The starting design is a 113-residue nanobody set against a GAF domain-containing protein from Acidobacteriota.

Target sequence: MATPATSLAELAGACTKEGLTPLNGEKLAHLMAKQFKLQEDEVAILRIEETKLIFVYPMKLHDVGYIPVNATSSVAGRTAASKKPEVINNFAQTRHVSVFESVDLTGAHAPLGGEKHEHPIIQKLMSAPVVKDNKVAGVVQVCRKGLTGPSAGVDFTPADLQKLVSACGDIAKCF

Starting nanobody: EVQLVESGGGVVQPGGSLRLSCVASRIDLSEVDTAWYRQTPGNQRDWLATISSDGTLYYADSVKGRFTVSRDNAKNTVYLQMNSLRPEDTALYYCRDEDNDYWGQGTLVTVSS

Backbone model:
């Protein structure tokens, strides 16, 4: 069985007229997951609104809250503030103040102390800005989840980061 | 059991060209991202170029325009075409399966005046 190839640029072209709707955000996120050989719960797409980042994907995080744009409180926030993409292959070993980056995309919340259940958490993360007209319009994050760093898979590479930056360029017109 | 074998290294004059090959066994290079790295003594391995499974090419700024990565699926081989070689390109060159973290043993390239 074969399906027609669909590129991010083609999908973004189709969504330029409608913009970044929940359905279009989901389609973009699923294609990104496929391109990076990740699960659908290992991708996040955020849109900037003034000084805040709002989740477009996964949609169930849209109403949980927002991530402030600043250099210090979260990876997503500093990506937006700095315009600099980055790779963090030891994410679970680096603490951040933003609880949204530790939330399981299936809706589970990372425990704030005391919880004894084990479930996969973000071990490795890439974060890249979506830049439109030389301004940050959003942030895309992809991750690998696992109980441990090694069980989450291999580290993201420099080429993986270039791939994410290119993907952000391809979808910028939807923002 | 997975094995990546680099070849094609050697001695070449500045300005010359060389083509490296990476032949794989027990893994299909058309289904993974394959990359070239190089290493000089005392330094970390530097990423140079990647060909992704879908055929998209990525290059480090330091080699862009001089090096070209390609793949021959029938031969299960990835190539690095190196042009306009400089003495600073002297290094041990490795190919790597980026998805599964397998490395070859390397092939030595020496660029000498």
């Amino acid at each position: 069985m074969a399906t027609p190839a669909t590129s991010l640029a083609e999908l973004a072209g189709a969504c330029t007229k409608e913009g970044l709707t929940p359905l279009n955000g989901e389609k973009l996120a699923h294609l990104m997951a496929k391109q990076f050989k990740l699960q659908e719960d290992e991708v996040a797409i955020l849109r900037i609104e003034e000084t805040k980042l709002i989740f477009v994907y996964p949609m169930k995080l849209h109403d949980v809250g927002y991530i402030p744009v600043n250099a210090t409180s979260s990876v997503a926030g500093r990506t937006a503030a700095s315009k600099k993409p980055e790779v963090i292959n030891n994410f679970a070993q680096t603490r951040h103040v933003s609880v949204f980056e530790s939330v399981d995309l299936t809706g589970a919340h990372a425990p704030l102390g005391g919880e004894k259940h084990e479930h996969p958490i973000i071990q490795k993360l890439m974060s890249a800005p979506v830049v439109k007209d030389n301004k940050v319009a959003g942030v895309v994050q992809v991750c690998r989840k696992g109980l441990t760093g090694p069980s989450a898979g291999v580290d993201f590479t420099p080429a993986d980061l270039q791939k994410l930056v290119s993907a952000c360029g391809d979808i910028a017109k939807c923002f | 059991e997975v094995q990546l074998v680099e070849s094609g290294g050697g001695v070449v004059q500045p300005g010359g060209s060389l083509r490296l090959s990476c032949v794989a066994s027990r893994i299909d290079l058309s289904e993974v991202d394959t990359a070239w790295y190089r290493q000089t003594p005392g330094n970390q391995r530097d990423w140079l170029a990647t060909i992704s499974s879908d055929g998209t090419l990525y290059y480090a700024d330091s080699v862009k325009g001089r090096f070209t990565v390609s793949r021959d699926n029938a031969k299960n081989t990835v190539y690095l075409q190196m042009n306009s070689l400089r003495p600073e390109d002297t290094a041990l060159y490795y190919c790597r399966d980026e998805d599964n973290d397998y490395w070859g043993q390397g092939t030595l390239v020496t660029v000498s005046s």

Residues are numbered sequentially along each chain, not by an antibody scheme. All structures and binding outcomes here come from a model, and none has been measured.

The nanobody sits against a target helix and its neighboring loops. Its framework Trp47 rests on the helix at Pro158, Ala159 and Gln162. In CDR2, Thr50 and Tyr58 also meet the helix, and Tyr59 makes a backbone hydrogen bond to Gln162. In CDR3, Glu98 lies against the target's Thr157 and Asp99 forms a salt bridge with its Lys37. In CDR1, Glu31 makes a backbone hydrogen bond to Lys37, while Asp33 sits near the target's like-charged Asp160.

Each round mutates the nanobody and compares the variant with the baseline, the best design so far.

## Round 1: position 58

What does Tyr58→Phe do in CDR2?

The variant roughly ties the baseline in silico, so Tyr58 stays. Both rings lie against the target's Ala159, Gln162 and Lys163, suggesting that the hydroxyl adds little.

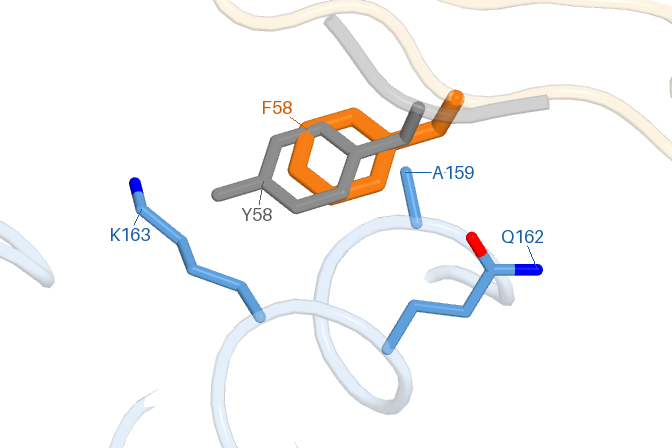
Tyr58→Phe beside Ala159, Gln162 and Lys163, with the old side chain gray, the new one orange and target residues blue. These views use one predicted model apiece and draw its polar contacts as dashes; the discussion ignores those that don't recur across predictions.

## Round 2: position 98

How does Glu98→Asp fare in CDR3?

It outperforms the baseline in silico and is carried forward. The shorter acid keeps the contact with the target's Thr157, and the nanobody's Asp33 gains a salt bridge to Lys163. Trimming the side chain may let the surfaces settle together more comfortably.

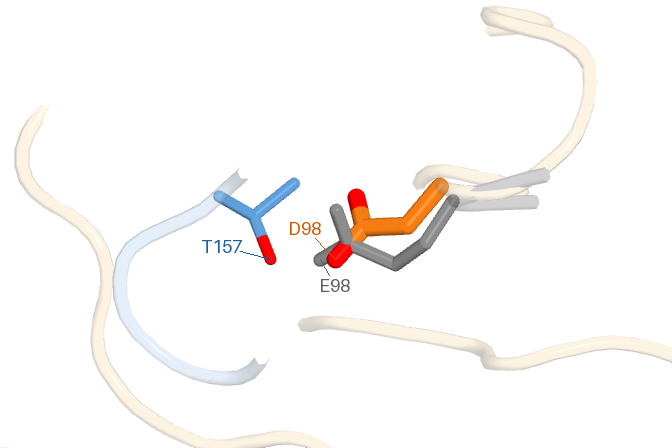
Glu98→Asp beside the target's Thr157.

## Round 3: position 99

What follows from Asp99→Glu in CDR3?

By the model, binding is about as likely as before, and Asp99 remains. Either acid forms a salt bridge with the target's Lys37, whose flexible side chain can probably accommodate both lengths.

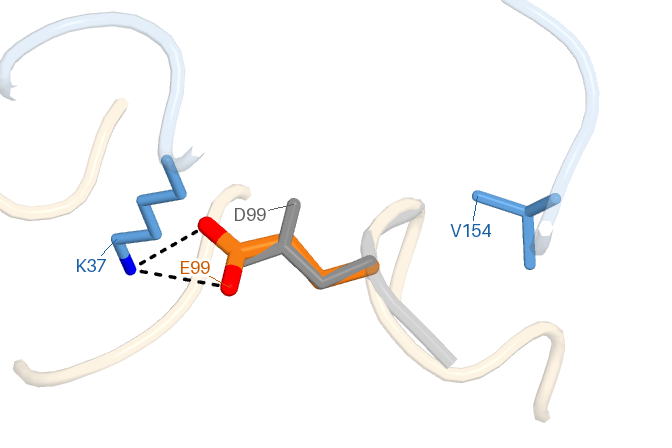
Asp99→Glu near the target's Lys37 and Val154.

## Round 4: position 58

With Asp98 in place, how does Tyr58→Phe compare?

The two designs are about level in silico, and the baseline stands. Phenylalanine again covers the same target residues as tyrosine: Ala159, Gln162 and Lys163.

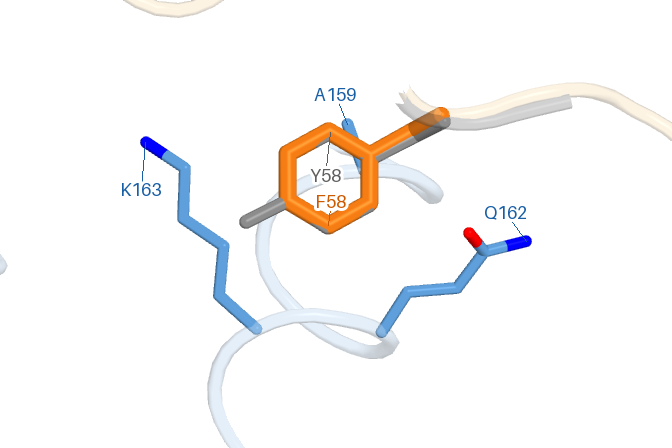
Tyr58→Phe against the target's Ala159, Gln162 and Lys163.

## Round 5: position 98

What is the effect of Asp98→Leu?

This variant is far less likely to bind, by the model, and is dropped. Asp98 rests on the target's Thr157, but with leucine the nanobody cannot be placed reliably. A branched, hydrophobic side chain may be a poor match for this polar spot.

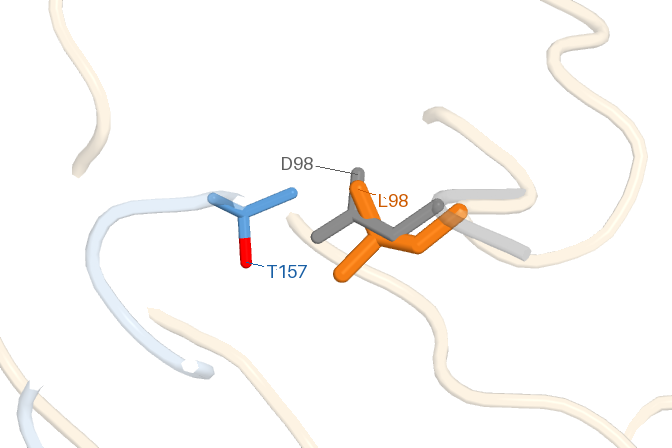
Asp98→Leu, overlaid on the baseline's pose, beside the target's Thr157.

## Round 6: position 52

How does the design respond to Ser52→Tyr in CDR2?

The mutation outperforms the baseline in silico and is kept. Serine has no lasting contact with the target. Tyrosine lies against Ala159 and Lys163, hydrogen-bonds to the backbone of Ala159 and Asp160, and makes a further hydrogen bond to Asp160. Its ring plausibly spans a gap, bringing the hydroxyl to the start of the helix.

Elsewhere on the nanobody, Asp33 is no longer close to Asp160 and switches its salt bridge from Lys163 to Lys37, while Tyr58 loses touch with Ala159.

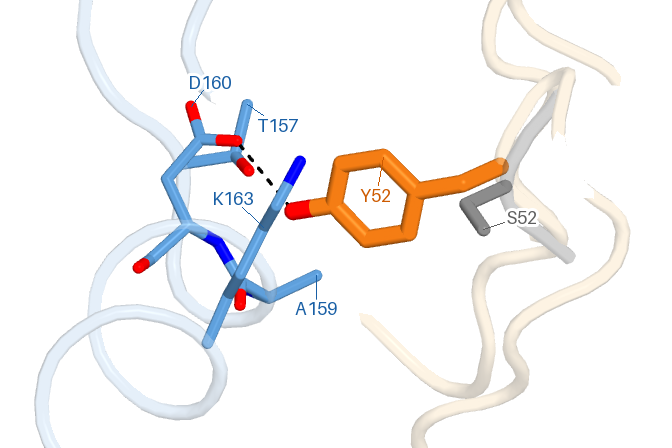
Ser52→Tyr among the target's Thr157, Ala159, Asp160 and Lys163.

## Round 7: position 98

What happens with Asp98→Glu now that Tyr52 is present?

It underperforms in silico, so Asp98 is retained. In this setting both acids only graze the target's Val154 and Thr157. The contacts do not explain the difference, though the preference for the shorter acid agrees with round 2.

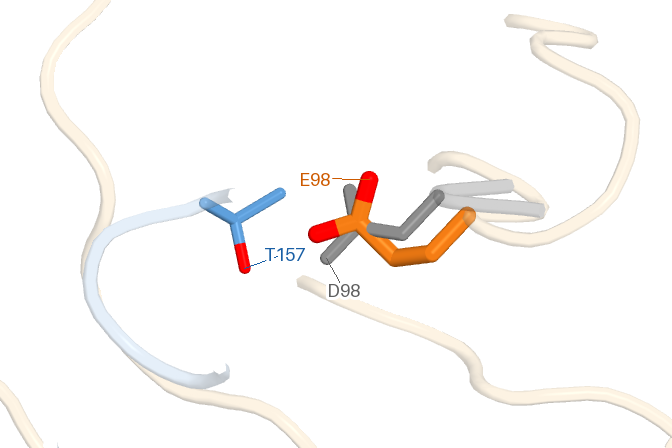
Asp98→Glu next to the target's Thr157.

## Round 8: position 50

Where does Thr50→Phe in CDR2 leave the design?

The model makes it much less likely to bind, and Thr50 stays. Threonine fits against the target's Ala159, whereas the phenylalanine variant has no dependable binding position. There is probably too little room for a ring so close to the helix.

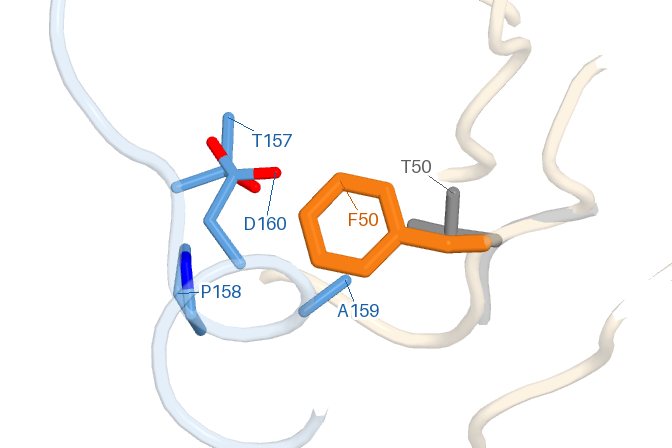
Thr50→Phe, overlaid on the baseline's pose, near the target's Thr157, Pro158, Ala159 and Asp160.

## Round 9: position 52

What comes of Tyr52→Pro?

Proline underperforms tyrosine in silico and is not adopted. It keeps no stable hold on the target, giving up the hydrogen bonds and packing around Ala159, Asp160 and Lys163. The nanobody's Asp33 also ends up near Asp160 again, where the two negative charges presumably repel.

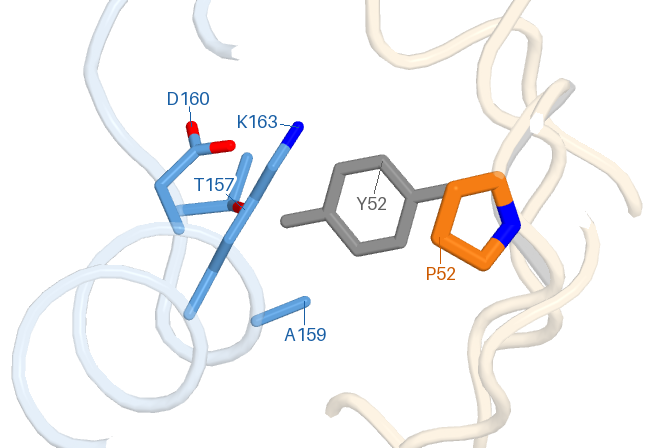
Tyr52→Pro with the target's Thr157, Ala159, Asp160 and Lys163.

## Round 10: position 99

How does Asp99→Glu behave alongside Tyr52?

It roughly matches the baseline in silico, leaving Asp99 in place. Glutamate preserves the salt bridge to the target's Lys37 and also nestles against it, while the nanobody's Ser53 gains a hydrogen bond to the same lysine. These extra contacts bring no clear predicted benefit.

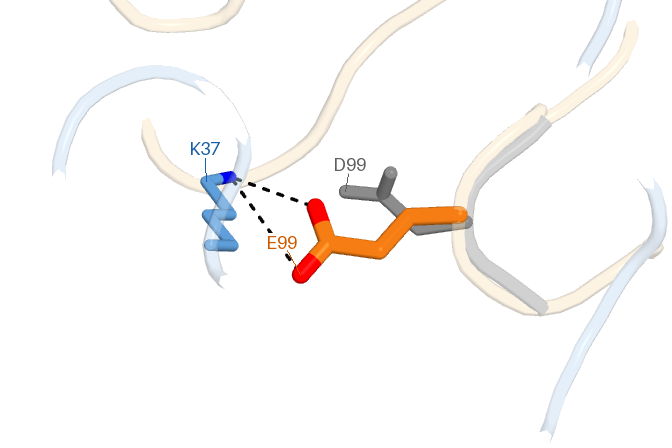
Asp99→Glu beside the target's Lys37.

## Round 11: position 101

What does Asp101→Glu do in CDR3?

By the model, this variant is more likely to bind, and it becomes the baseline. Aspartate just brushes the target's Val154. Glutamate, one methylene longer, settles against Val154 and hydrogen-bonds to the backbone of Asp155. It also comes near the negative charge of Asp155, but the added reach appears to outweigh that cost.

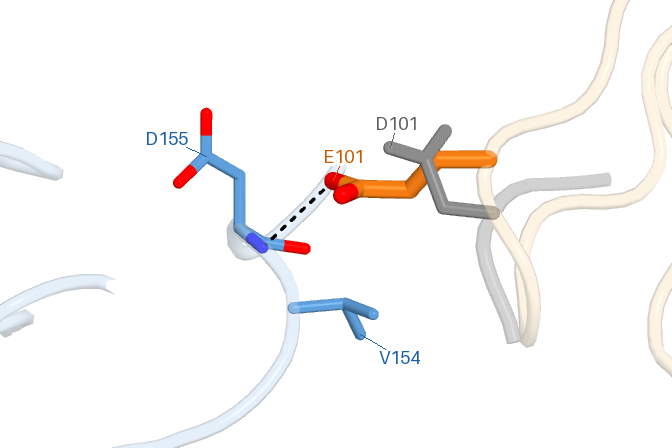
Asp101→Glu beside the target's Val154 and Asp155.

## Round 12: position 96

How does Arg96→Thr in CDR3 turn out?

It underperforms by a wide margin in silico and is discarded. Arginine makes only glancing contact with the target's Thr157, yet with threonine the model finds no convincing placement. So light a contact does not explain the loss. Arg96 may instead support the shape of the acidic CDR3 loop.

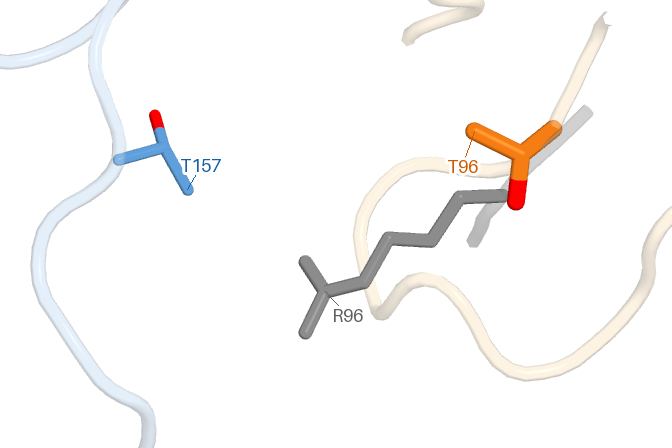
Arg96→Thr near the target's Thr157.

## Round 13: position 101

What changes with Glu101→Phe?

Binding becomes far less likely, by the model, so Glu101 is kept. Glutamate touches the target's Val154 and bonds to the Asp155 backbone, while the phenylalanine variant yields no trustworthy arrangement. The ring removes a like-charge pairing, but it cannot make that hydrogen bond and may be too bulky.

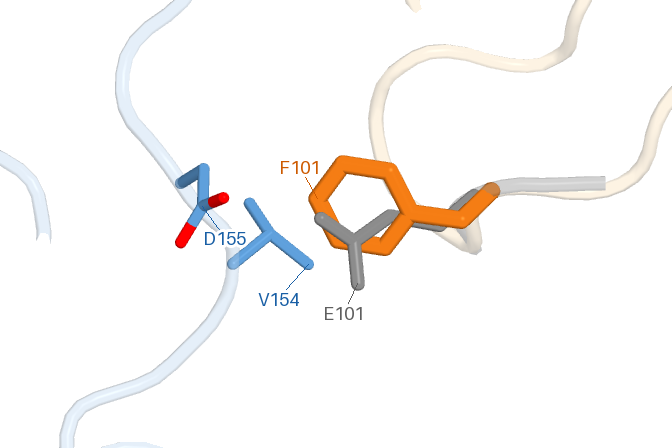
Glu101→Phe, overlaid on the baseline's pose, near the target's Val154 and Asp155.

## Round 14: position 50

How does Thr50→Met compare with the baseline?

Methionine underperforms heavily in silico, and threonine remains. The contact with the target's Ala159 gives way to a complex the model cannot settle on. Since a flexible chain fares as poorly as the ring in round 8, size is the likely problem, though both also remove a hydroxyl.

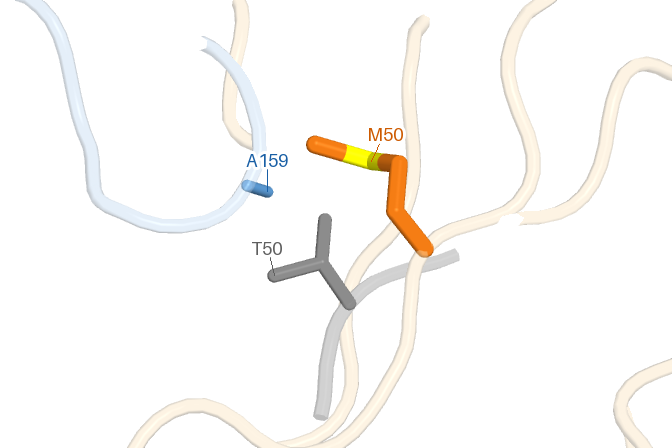
Thr50→Met beside the target's Ala159.

## Round 15: position 52

What results from Tyr52→Gln?

The variant is much less likely to bind, by the model, and Tyr52 stays. Glutamine can form hydrogen bonds, but here it makes none of tyrosine's bonds to the target's Ala159 and Asp160 and only skims Lys163. The nanobody's Asp33 is again close to Asp160. Polarity seems insufficient without the ring's reach and shape.

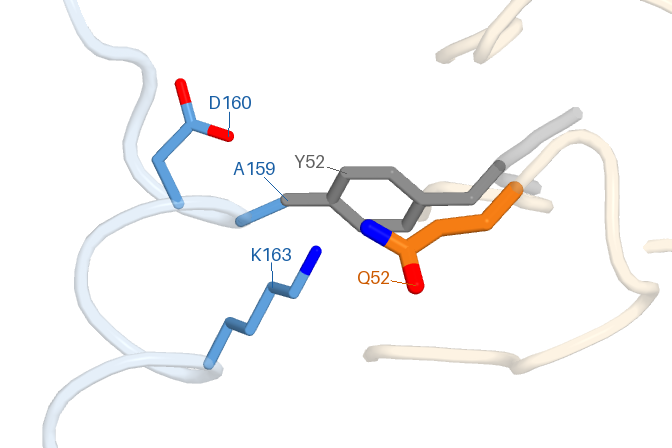
Tyr52→Gln near the target's Ala159, Asp160 and Lys163.

## The resulting design

The best design overall carries Ser52→Tyr/Glu98→Asp/Asp101→Glu. It far outperforms the starting nanobody in silico, although its predicted interface is only moderately confident.

Final nanobody: EVQLVESGGGVVQPGGSLRLSCVASRIDLSEVDTAWYRQTPGNQRDWLATIYSDGTLYYADSVKGRFTVSRDNAKNTVYLQMNSLRPEDTALYYCRDDDNEYWGQGTLVTVSS

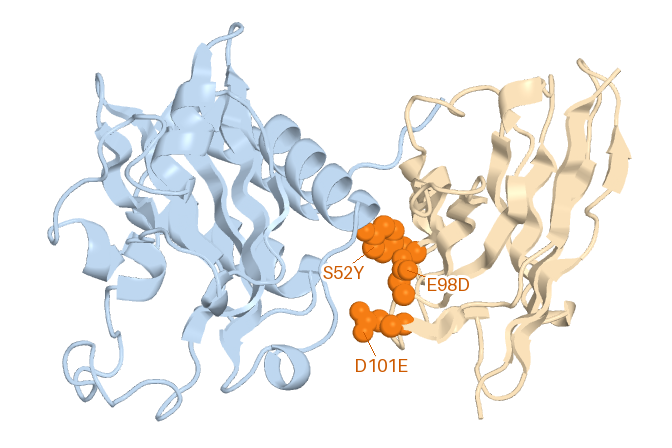
The whole final complex, with the target pale blue, the nanobody pale orange and side chains that differ from the start as orange spheres.

## What this target wants

The predictions favor a binder that covers the target helix at Pro158, Ala159, Asp160, Gln162 and Lys163. On the nanobody, that means a tyrosine at 52 for packing and hydrogen bonds, a compact threonine at 50, and an aromatic ring at 58, either tyrosine or phenylalanine. Trp47 and the Tyr59 backbone also hold the helix, though neither position is varied here.

Along the adjoining target loop, the model prefers a short aspartate at 98 against Thr157 and a longer glutamate at 101 reaching Val154 and the Asp155 backbone. Either acid serves at 99, and contacts with Lys37 are not among those carrying the final interface.

The predictions argue against large side chains at 50, leucine at 98, phenylalanine at 101, and serine, proline or glutamine at 52. They also favor keeping Arg96, however little of the target it touches.